Fitting a minibinder to an RNA 2',3'-cyclic phosphodiesterase

How does a small protein grip a surface that mixes greasy side chains, negative charges and exposed backbone? That is the problem posed by this largely helical site on an RNA 2',3'-cyclic phosphodiesterase from Armatimonadota. Both the structures and the binding outcomes here come from computer models, and none is measured.

Target sequence: MRLFLAIELEPHLADALSSLQARLQERAPDAKVRWVEPENFHLTVQFLGEVAESTLPGVIEACEFLVPPRADFRVGLTGASYFPKKGPLKTLWVGLSEGSEEWKLLVESVEPWMTPLGAPKHGGLVPHITLGRVKEESESLRSALAAEALTECGVQWARRLTLIESFLGPEGATYDTRGTWSFKPNF

Starting binder, 67 residues: EANPFFEYIKELFRKAFKSGSKKTAIKSLIKFYNSQGYDISEEEAAVMYRIYFRLFKKEFEEELKNQ

Modelled complex:
Amino acid sequence: MRLFLAIELEPHLADALSSLQARLQERAPDAKVRWVEPENFHLTVQFLGEVAESTLPGVIEACEFLVPPRADFRVGLTGASYFPKKGPLKTLWVGLSEGSEEWKLLVESVEPWMTPLGAPKHGGLVPHITLGRVKEESESLRSALAAEALTECGVQWARRLTLIESFLGPEGATYDTRGTWSFKPNF
Amino acid sequence: EANPFFEYIKELFRKAFKSGSKKTAIKSLIKFYNSQGYDISEEEAAVMYRIYFRLFKKEFEEELKNQ
């Protein structure tokens, strides 16, 4: 089963990112992008990869212990960006204007629990939310991305860590929730 | 993937399985994680030991059969 740990978006941020996707597509009609469905926006914390079904109870038990003691935090979203910076555009995304250090600390706290469960080690981590995957770029897409580079997309609290199973199909990924754990309230 | 961190942890649990010493394994786990820059408590290490030992147990039992 393909698993990852993520922070999900609240409706108001999902709506803001959906509007951003629409603006990018409108300004770049010749570009072909597989846009992420708004209900599927997420901020990845740990990719687990292909995991044996027998490992799932261990992942759940680890999350039940590690998540509740950790403080929730604020997440602010930046404007549009892309990977790679050189060569053909592959991935369109938004980053964090607020919460990057808290996200990084969370990633570092989760990693020692997940590595012995078979998760790959991450390096060079950039917090981001994928907007879409480019199939055919255009010069107008690069101009549209530049025009949206400083757009503020809003703020939410990161209150829960969610374990998600992904299924790759011909029309993109679909997701099932396997568990959700609340961070400690930081009133 | 051949992750040296994962391989070290797995070898630590292989030794604990053969020796049967939970307390020694937990202490070694804390020392290793601390050496890697993680601050793991004894309580956390005890929970990790339970999860990882259960995960690896079947594989280590099969290894003993093939000695």
């Amino acid at each position: 089963m393909r698993l990852f740990l993520a922070i999900e978006l609240e409706p108001h941020l999902a709506d803001a990112l959906s509007s951003l996707q629409a603006r990018l597509q409108e300004r770049a009609p010749d570009a072909k992008v597989r846009w992420v469905e708004p209900e599927n926006f997420h901020l990845t914390v740990q990719f687990l990869g292909e995991v044996a079904e027998s490992t799932l109870p261990g992942v759940i038990e680890a999350c039940e212990f590690l998540v509740p003691p950790r403080a929730d935090f604020r997440v602010g979203l930046t404007g549009a960006s892309y990977f790679p910076k050189k060569g053909p555009l592959k991935t369109l995304w938004v980053g964090l204007s607020e919460g990057s250090e808290e996200w990084k600390l969370l990633v570092e706290s989760v990693e020692p629990w997940m590595t012995p469960l078979g998760a790959p080690k991450h390096g060079g981590l950039v917090p981001h939310i994928t907007l879409g995957r480019v199939k055919e770029e255009s010069e107008s897409l690069r101009s549209a991305l530049a025009a949206e580079a400083l757009t503020e997309c809003g703020v939410q609290w990161a209150r829960r860590l969610t374990l998600i199973e992904s299924f790759l199909g011909p029309e993109g990924a679909t997701y099932d929730t396997r568990g959700t754990w609340s961070f400690k309230p930081n009133f | 993937e051949a992750n040296p961190f994962f391989e070290y942890i797995k070898e630590l649990f292989r030794k604990a399985f053969k020796s049967g010493s939970k307390k020694t394994a937990i202490k070694s786990l804390i020392k290793f994680y601390n050496s890697q820059g993680y601050d793991i408590s004894e309580e956390e290490a005890a929970v990790m030991y339970r999860i990882y030992f259960r995960l690896f147990k079947k594989e280590f039992e099969e290894e003993l059969k093939n000695q």

The binder's third helix lies along the target's Glu61, Phe65 and Trp113, while its first helix meets the target's Thr115 and Pro116. Every mutation is in the binder. Each design is built on and compared with the best so far, called the reference.

Problem: In helix 3, Glu44 rests against the target's Phe65 and Trp113, and Arg54 forms a salt bridge with target Glu61. What do E44F and R54Y do?

Solution: Predicted affinity decreases sharply, and the model cannot place the binder reliably. Lost charge pairing or added bulk could be responsible.

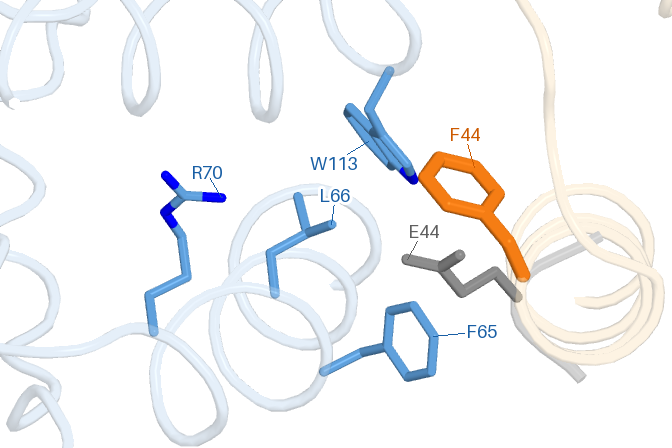
E44F near target Phe65 and Trp113, with the old side chain gray, the new one orange and target residues blue. Dashes in these pictures mark polar contacts in a single prediction; the description keeps to bonds found in a majority of the models.

Problem: On the same helix, Glu43 touches target Phe65, and Met48 lies against target Pro112 and Trp113. How does the pair E43L and M48F fare?

Solution: It is expected to hurt badly, leaving no dependable binding arrangement. A rigid ring may fit poorly where methionine can flex, though neither mutation is tested alone.

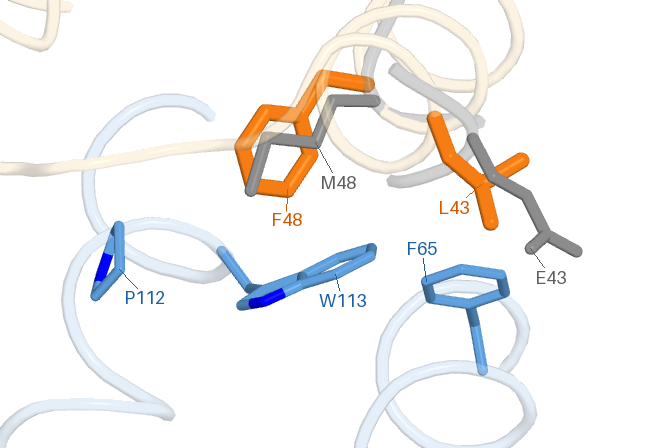
M48F and E43L with target Phe65, Pro112 and Trp113.

Problem: Tyr38, in a binder loop, hydrogen-bonds to target Glu111 and leans on target Pro112. What if Y38I is paired with E43M, which replaces the glutamate beside target Phe65?

Solution: This is expected to be a weaker binder. Ile38 keeps the proline contact but has no hydroxyl for Glu111, and Met43 only grazes Phe65. These losses seem to outweigh new contacts from binder Asn3 to target Pro120 and binder Tyr52 to target Trp113.

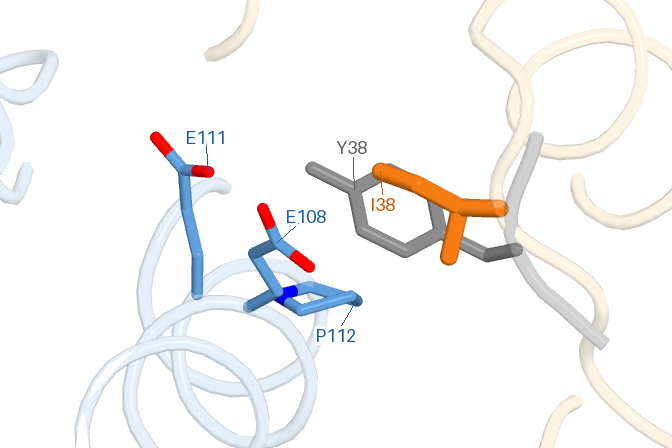
Y38I with target Glu108, Glu111 and Pro112.

Problem: Ile51, in helix 3, nestles against the target's Gly58, Glu61 and Ala62. What happens with I51M?

Solution: Predicted affinity decreases, and the binder's placement becomes uncertain. Glycine and alanine leave a shallow surface that may suit compact, branched isoleucine better than a long, flexible chain.

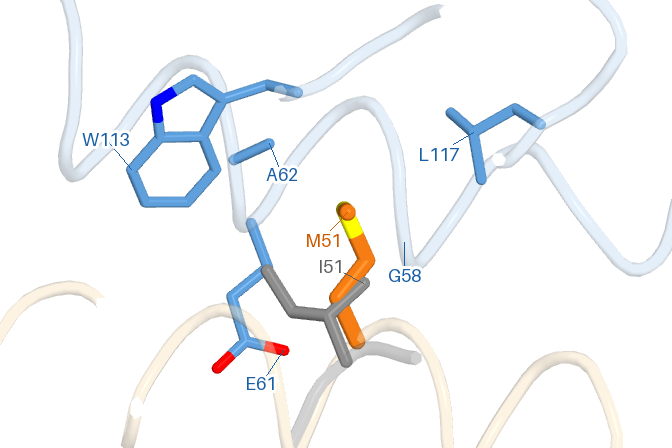
I51M with target Gly58, Glu61 and Ala62.

Problem: Phe5, in helix 1, sits against target Thr115. What is the effect of F5M?

Solution: Predicted affinity is about the same, and the reference stays. Met5 still touches Thr115, while binder Tyr52 picks up target Trp113. An aromatic ring appears unnecessary at position 5.

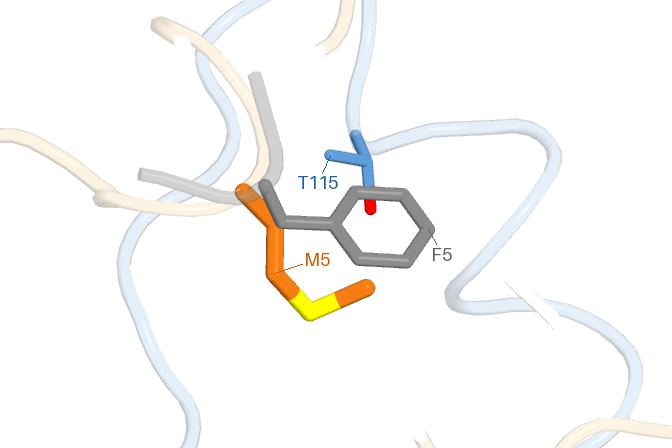
F5M beside target Thr115.

Problem: Met48 covers target Pro112 and Trp113, and Ile51 covers target Gly58, Glu61 and Ala62. How does the binder respond to M48S with I51A?

Solution: It is expected to be a much weaker binder, with no trustworthy docking. Shrinking both side chains probably removes too much nonpolar surface from the middle of the interface.

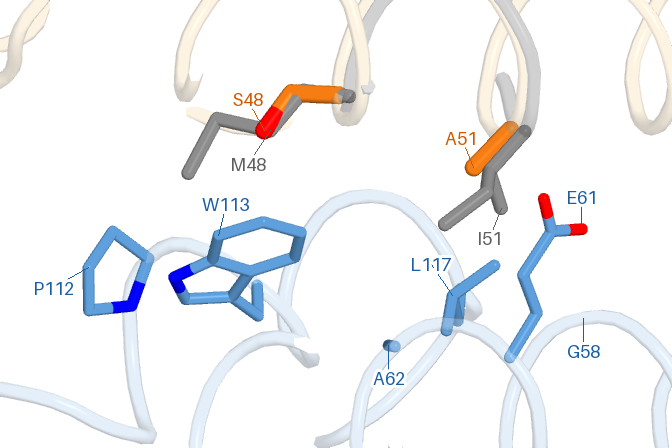
I51A and M48S, laid onto the earlier design's pose, with target Gly58, Ala62, Pro112 and Trp113.

Problem: Val47, in helix 3, meets the rings of target Phe65 and Trp113. What does V47L change?

Solution: The mutation is expected to hurt. Leu47 touches both rings, but binder Glu43 loses Phe65. The longer side chain may nudge this part of the helix away.

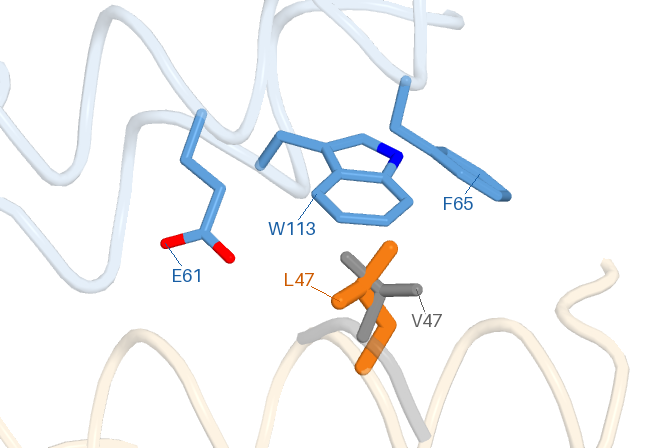
V47L with target Phe65 and Trp113.

Problem: Phe6, in helix 1, lies on target Pro116. How does F6Q do?

Solution: Predicted affinity increases, and this design becomes the reference. Gln6 keeps the contact and adds a hydrogen bond to the proline's backbone. An exposed carbonyl plausibly suits an amide better than a bulky ring.

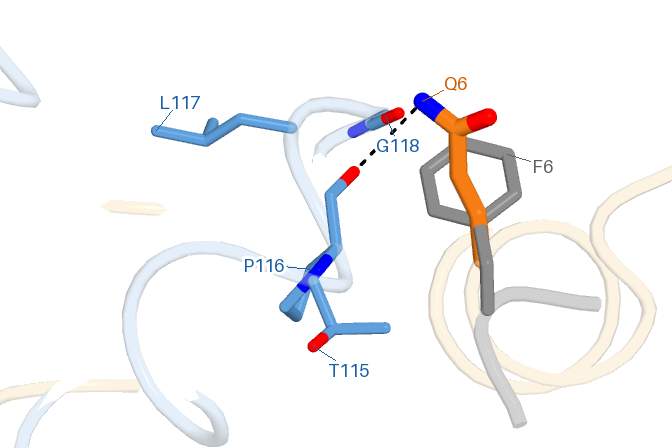
F6Q with target Thr115, Pro116 and Leu117.

Problem: Tyr38 engages target Glu111 and Pro112, while Glu44 borders target Phe65 and Trp113. What follows from Y38D and E44K?

Solution: Predicted affinity decreases steeply, and no convincing complex emerges. Asp38 would bring negative charge toward Glu111, while Lys44 reverses a charge, so either could be at fault.

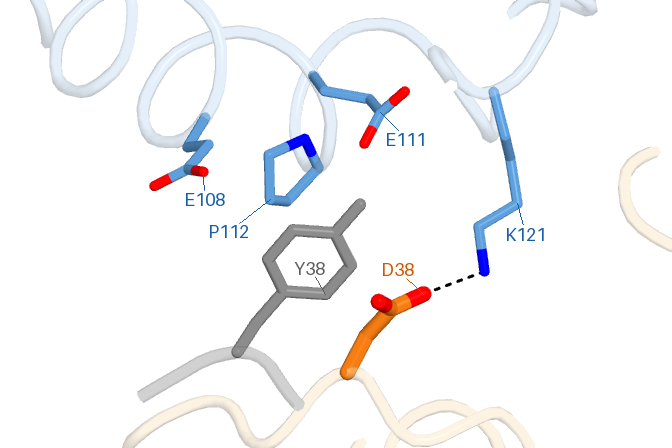
Y38D with target Glu108, Glu111 and Pro112.

Problem: What does E44R do by itself to the glutamate that touches target Phe65 and Trp113?

Solution: It is expected to hurt greatly. Arg44 retains Trp113, but both it and binder Glu43 lose Phe65. The target's nearby Arg70 may favor an acid here, which would fit the phenylalanine and lysine designs too, though no salt bridge is seen.

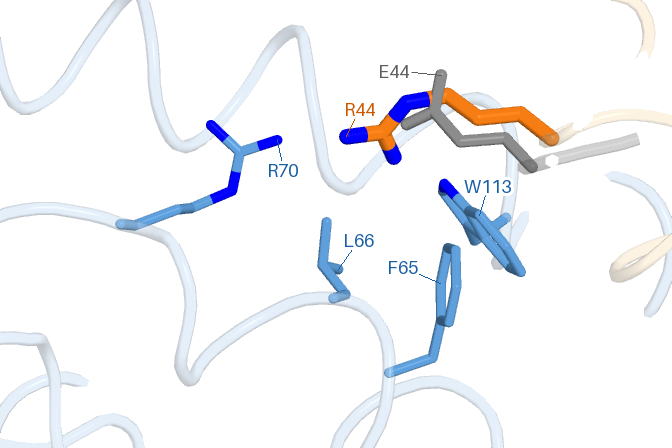
E44R with target Phe65, Arg70 and Trp113.

Problem: In the reference, Ile51 touches target Gly58, Glu61, Ala62 and Trp113. Its neighbor Tyr52 hydrogen-bonds to the Trp113 backbone and covers target Pro116 and Leu117. What comes of I51F with Y52F?

Solution: The result is expected to be a weaker binder. Phe51 loses Gly58, and Phe52 trades its hydrogen bond for packing against Trp113. Binder Glu44 gains a hydrogen bond to Trp113, but binder Glu43 leaves Phe65 and binder Arg50 loses its salt bridge to Glu61. A ring at 51 may be shifting the helix.

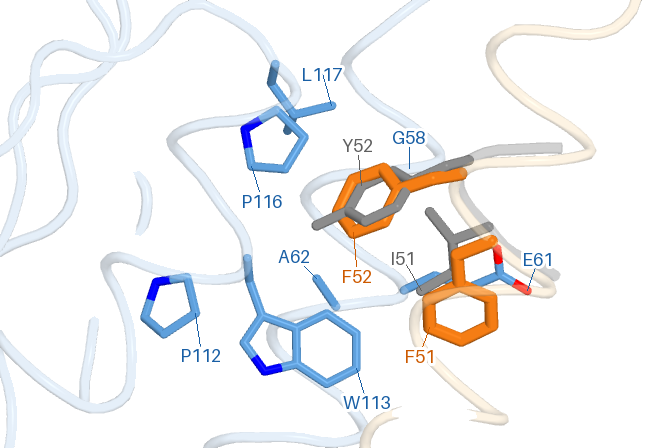
I51F and Y52F with target Gly58, Ala62, Trp113 and Pro116.

Problem: Ile9, in helix 1, touches target Pro116, as does Tyr52, which also bonds to the target's Trp113 backbone. What about I9V with Y52F?

Solution: The pair is expected to help and becomes the reference. Val9 still reaches Pro116, and Phe52 lies against Trp113, Pro116 and Leu117. The hydroxyl appears dispensable on this nonpolar patch. Neither mutation can take sole credit, but the result points to I51F as the previous design's trouble.

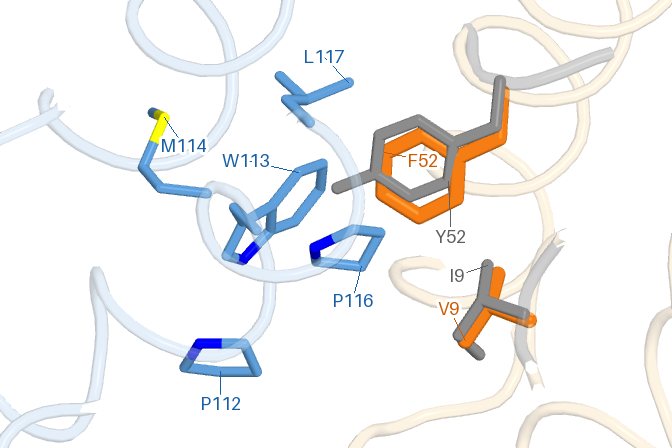
Y52F and I9V with target Trp113, Pro116 and Leu117.

Problem: Met48 sits against target Pro112 and Trp113. How does M48K fare?

Solution: Predicted affinity decreases dramatically, and the model finds no reliable position for the binder. Lysine is similarly long and flexible, but burying its charge against these rings is probably costly.

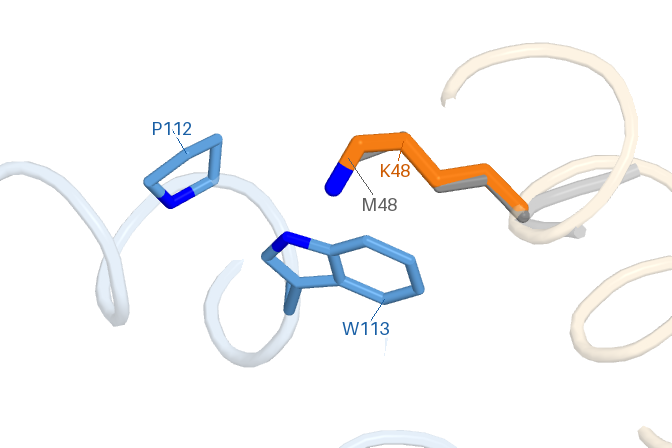
M48K, laid onto the earlier design's pose, with target Pro112 and Trp113.

Problem: Tyr38 hydrogen-bonds to target Glu111, and Arg50, in helix 3, pairs with target Glu61. What do Y38H and R50Y bring?

Solution: They are expected to hurt. His38 touches target Pro112 but loses Glu111, and Tyr50 makes no lasting contact. Giving up partners for both glutamates is the likely cost.

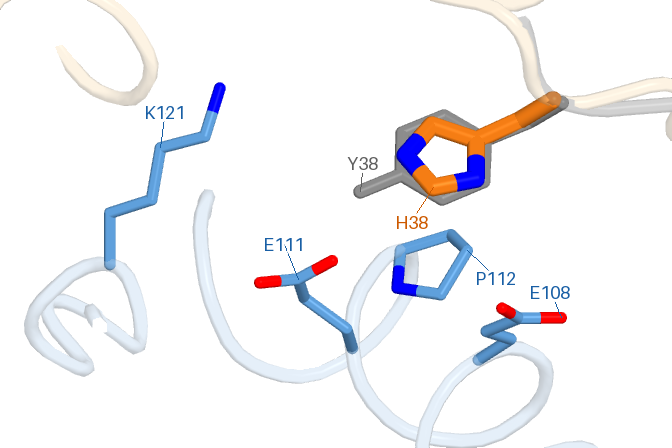
Y38H with target Glu108, Glu111 and Pro112.

Problem: Gln6 touches target Pro116 and bonds to its backbone, while Glu43 meets target Phe65. Where do Q6V and E43D lead?

Solution: Predicted affinity is roughly unchanged, so the reference stands. Val6 shifts to target Thr115, Asp43 only brushes Phe65, and binder Asn3 loses its hydrogen bond to the target's Ala119 backbone. Binder Leu55 gains target Leu117, which may compensate. Gln6's hydrogen bond thus seems optional, and shedding phenylalanine's bulk may have mattered too.

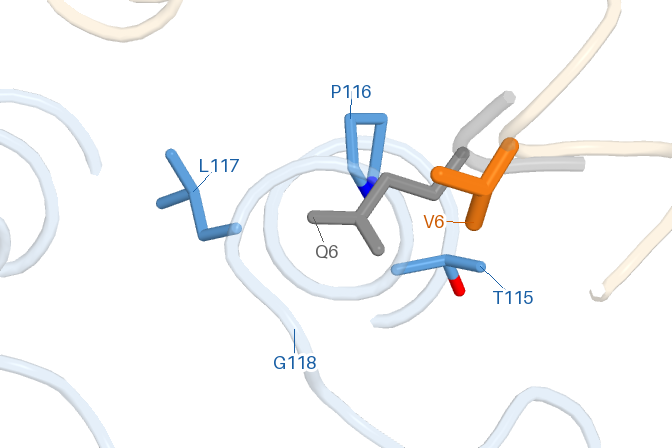
Q6V with target Thr115 and Pro116.

Problem: Toward opposite ends of helix 3, Glu43 touches target Phe65 and Leu55 touches target Thr55. What is the effect of E43R with L55V?

Solution: This is expected to be a stronger binder, and it becomes the reference. Arg43 keeps Phe65, and Val55 reaches both Thr55 and Leu117. Binder Phe56 gains target Pro116, while binder Met48 loses target Pro112. Valine may let the helix settle closer, and arginine may suit the aromatic ring, but their contributions cannot be separated.

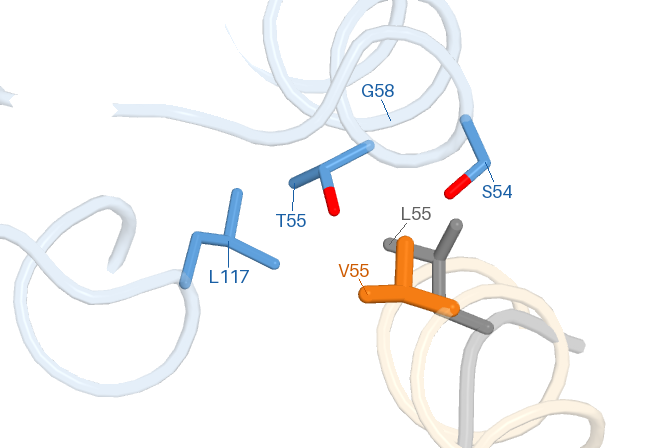
L55V with target Thr55, Gly58 and Leu117.

Problem: Tyr38 holds target Glu111 and Pro112, and Ile51 fits against target Gly58, Glu61 and Ala62. What happens with Y38V and I51S?

Solution: A much weaker binder is expected, with no well-defined complex. Valine cannot hydrogen-bond to Glu111, and serine offers little nonpolar surface, so both probably contribute.

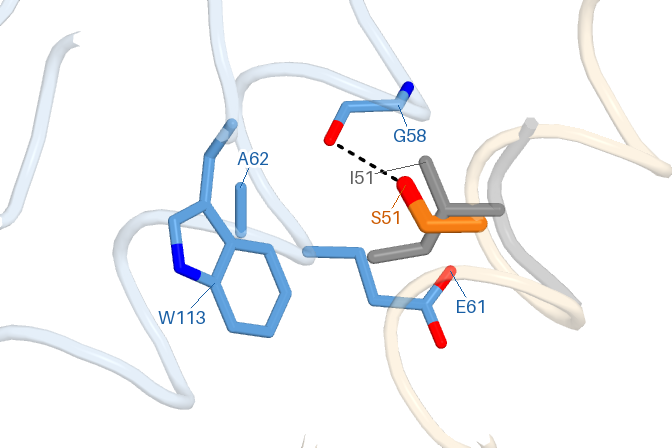
I51S with target Gly58, Glu61 and Ala62.

The best design carries F6Q, I9V, E43R, Y52F and L55V. Its interface is modeled with confidence, and its predicted affinity is far higher than the starting binder's.

Final sequence: EANPFQEYVKELFRKAFKSGSKKTAIKSLIKFYNSQGYDISEREAAVMYRIFFRVFKKEFEEELKNQ

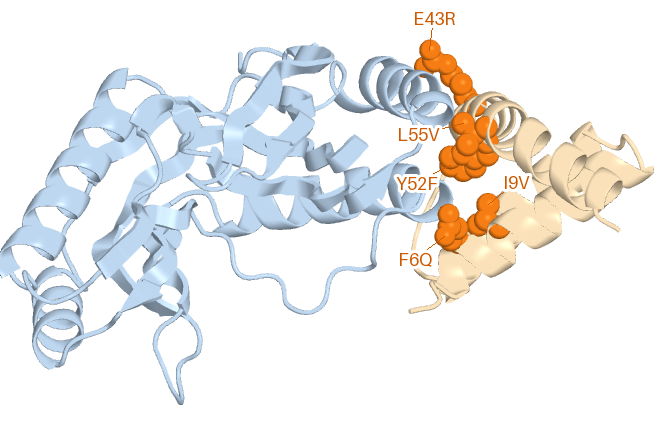
The final complex, with the target pale blue, the binder pale orange and the side chains that differ from the start as orange spheres.

For this target, the predictions favor a closely fitted nonpolar center on the binder's third helix: Val47 against target Phe65 and Trp113, uncharged Met48 on Trp113, and branched Ile51 over target Gly58 and Ala62. Beside them, Phe52 and the compact Val9 and Val55 suit the patch around target Pro116 and Leu117.

Around that center, the predictions favor keeping binder Glu44, Tyr38 to hydrogen-bond with target Glu111, and Arg50 and Arg54 to pair with target Glu61, although the evidence for the tyrosine and arginines comes from paired mutations. Binder positions 5, 6 and 43 look more forgiving, with glutamine preferred to phenylalanine at 6 and arginine at 43 in the best design. The models advise against a positive charge at 44 or 48, extra length at 47, and either enlarging or shrinking the side chain at 51.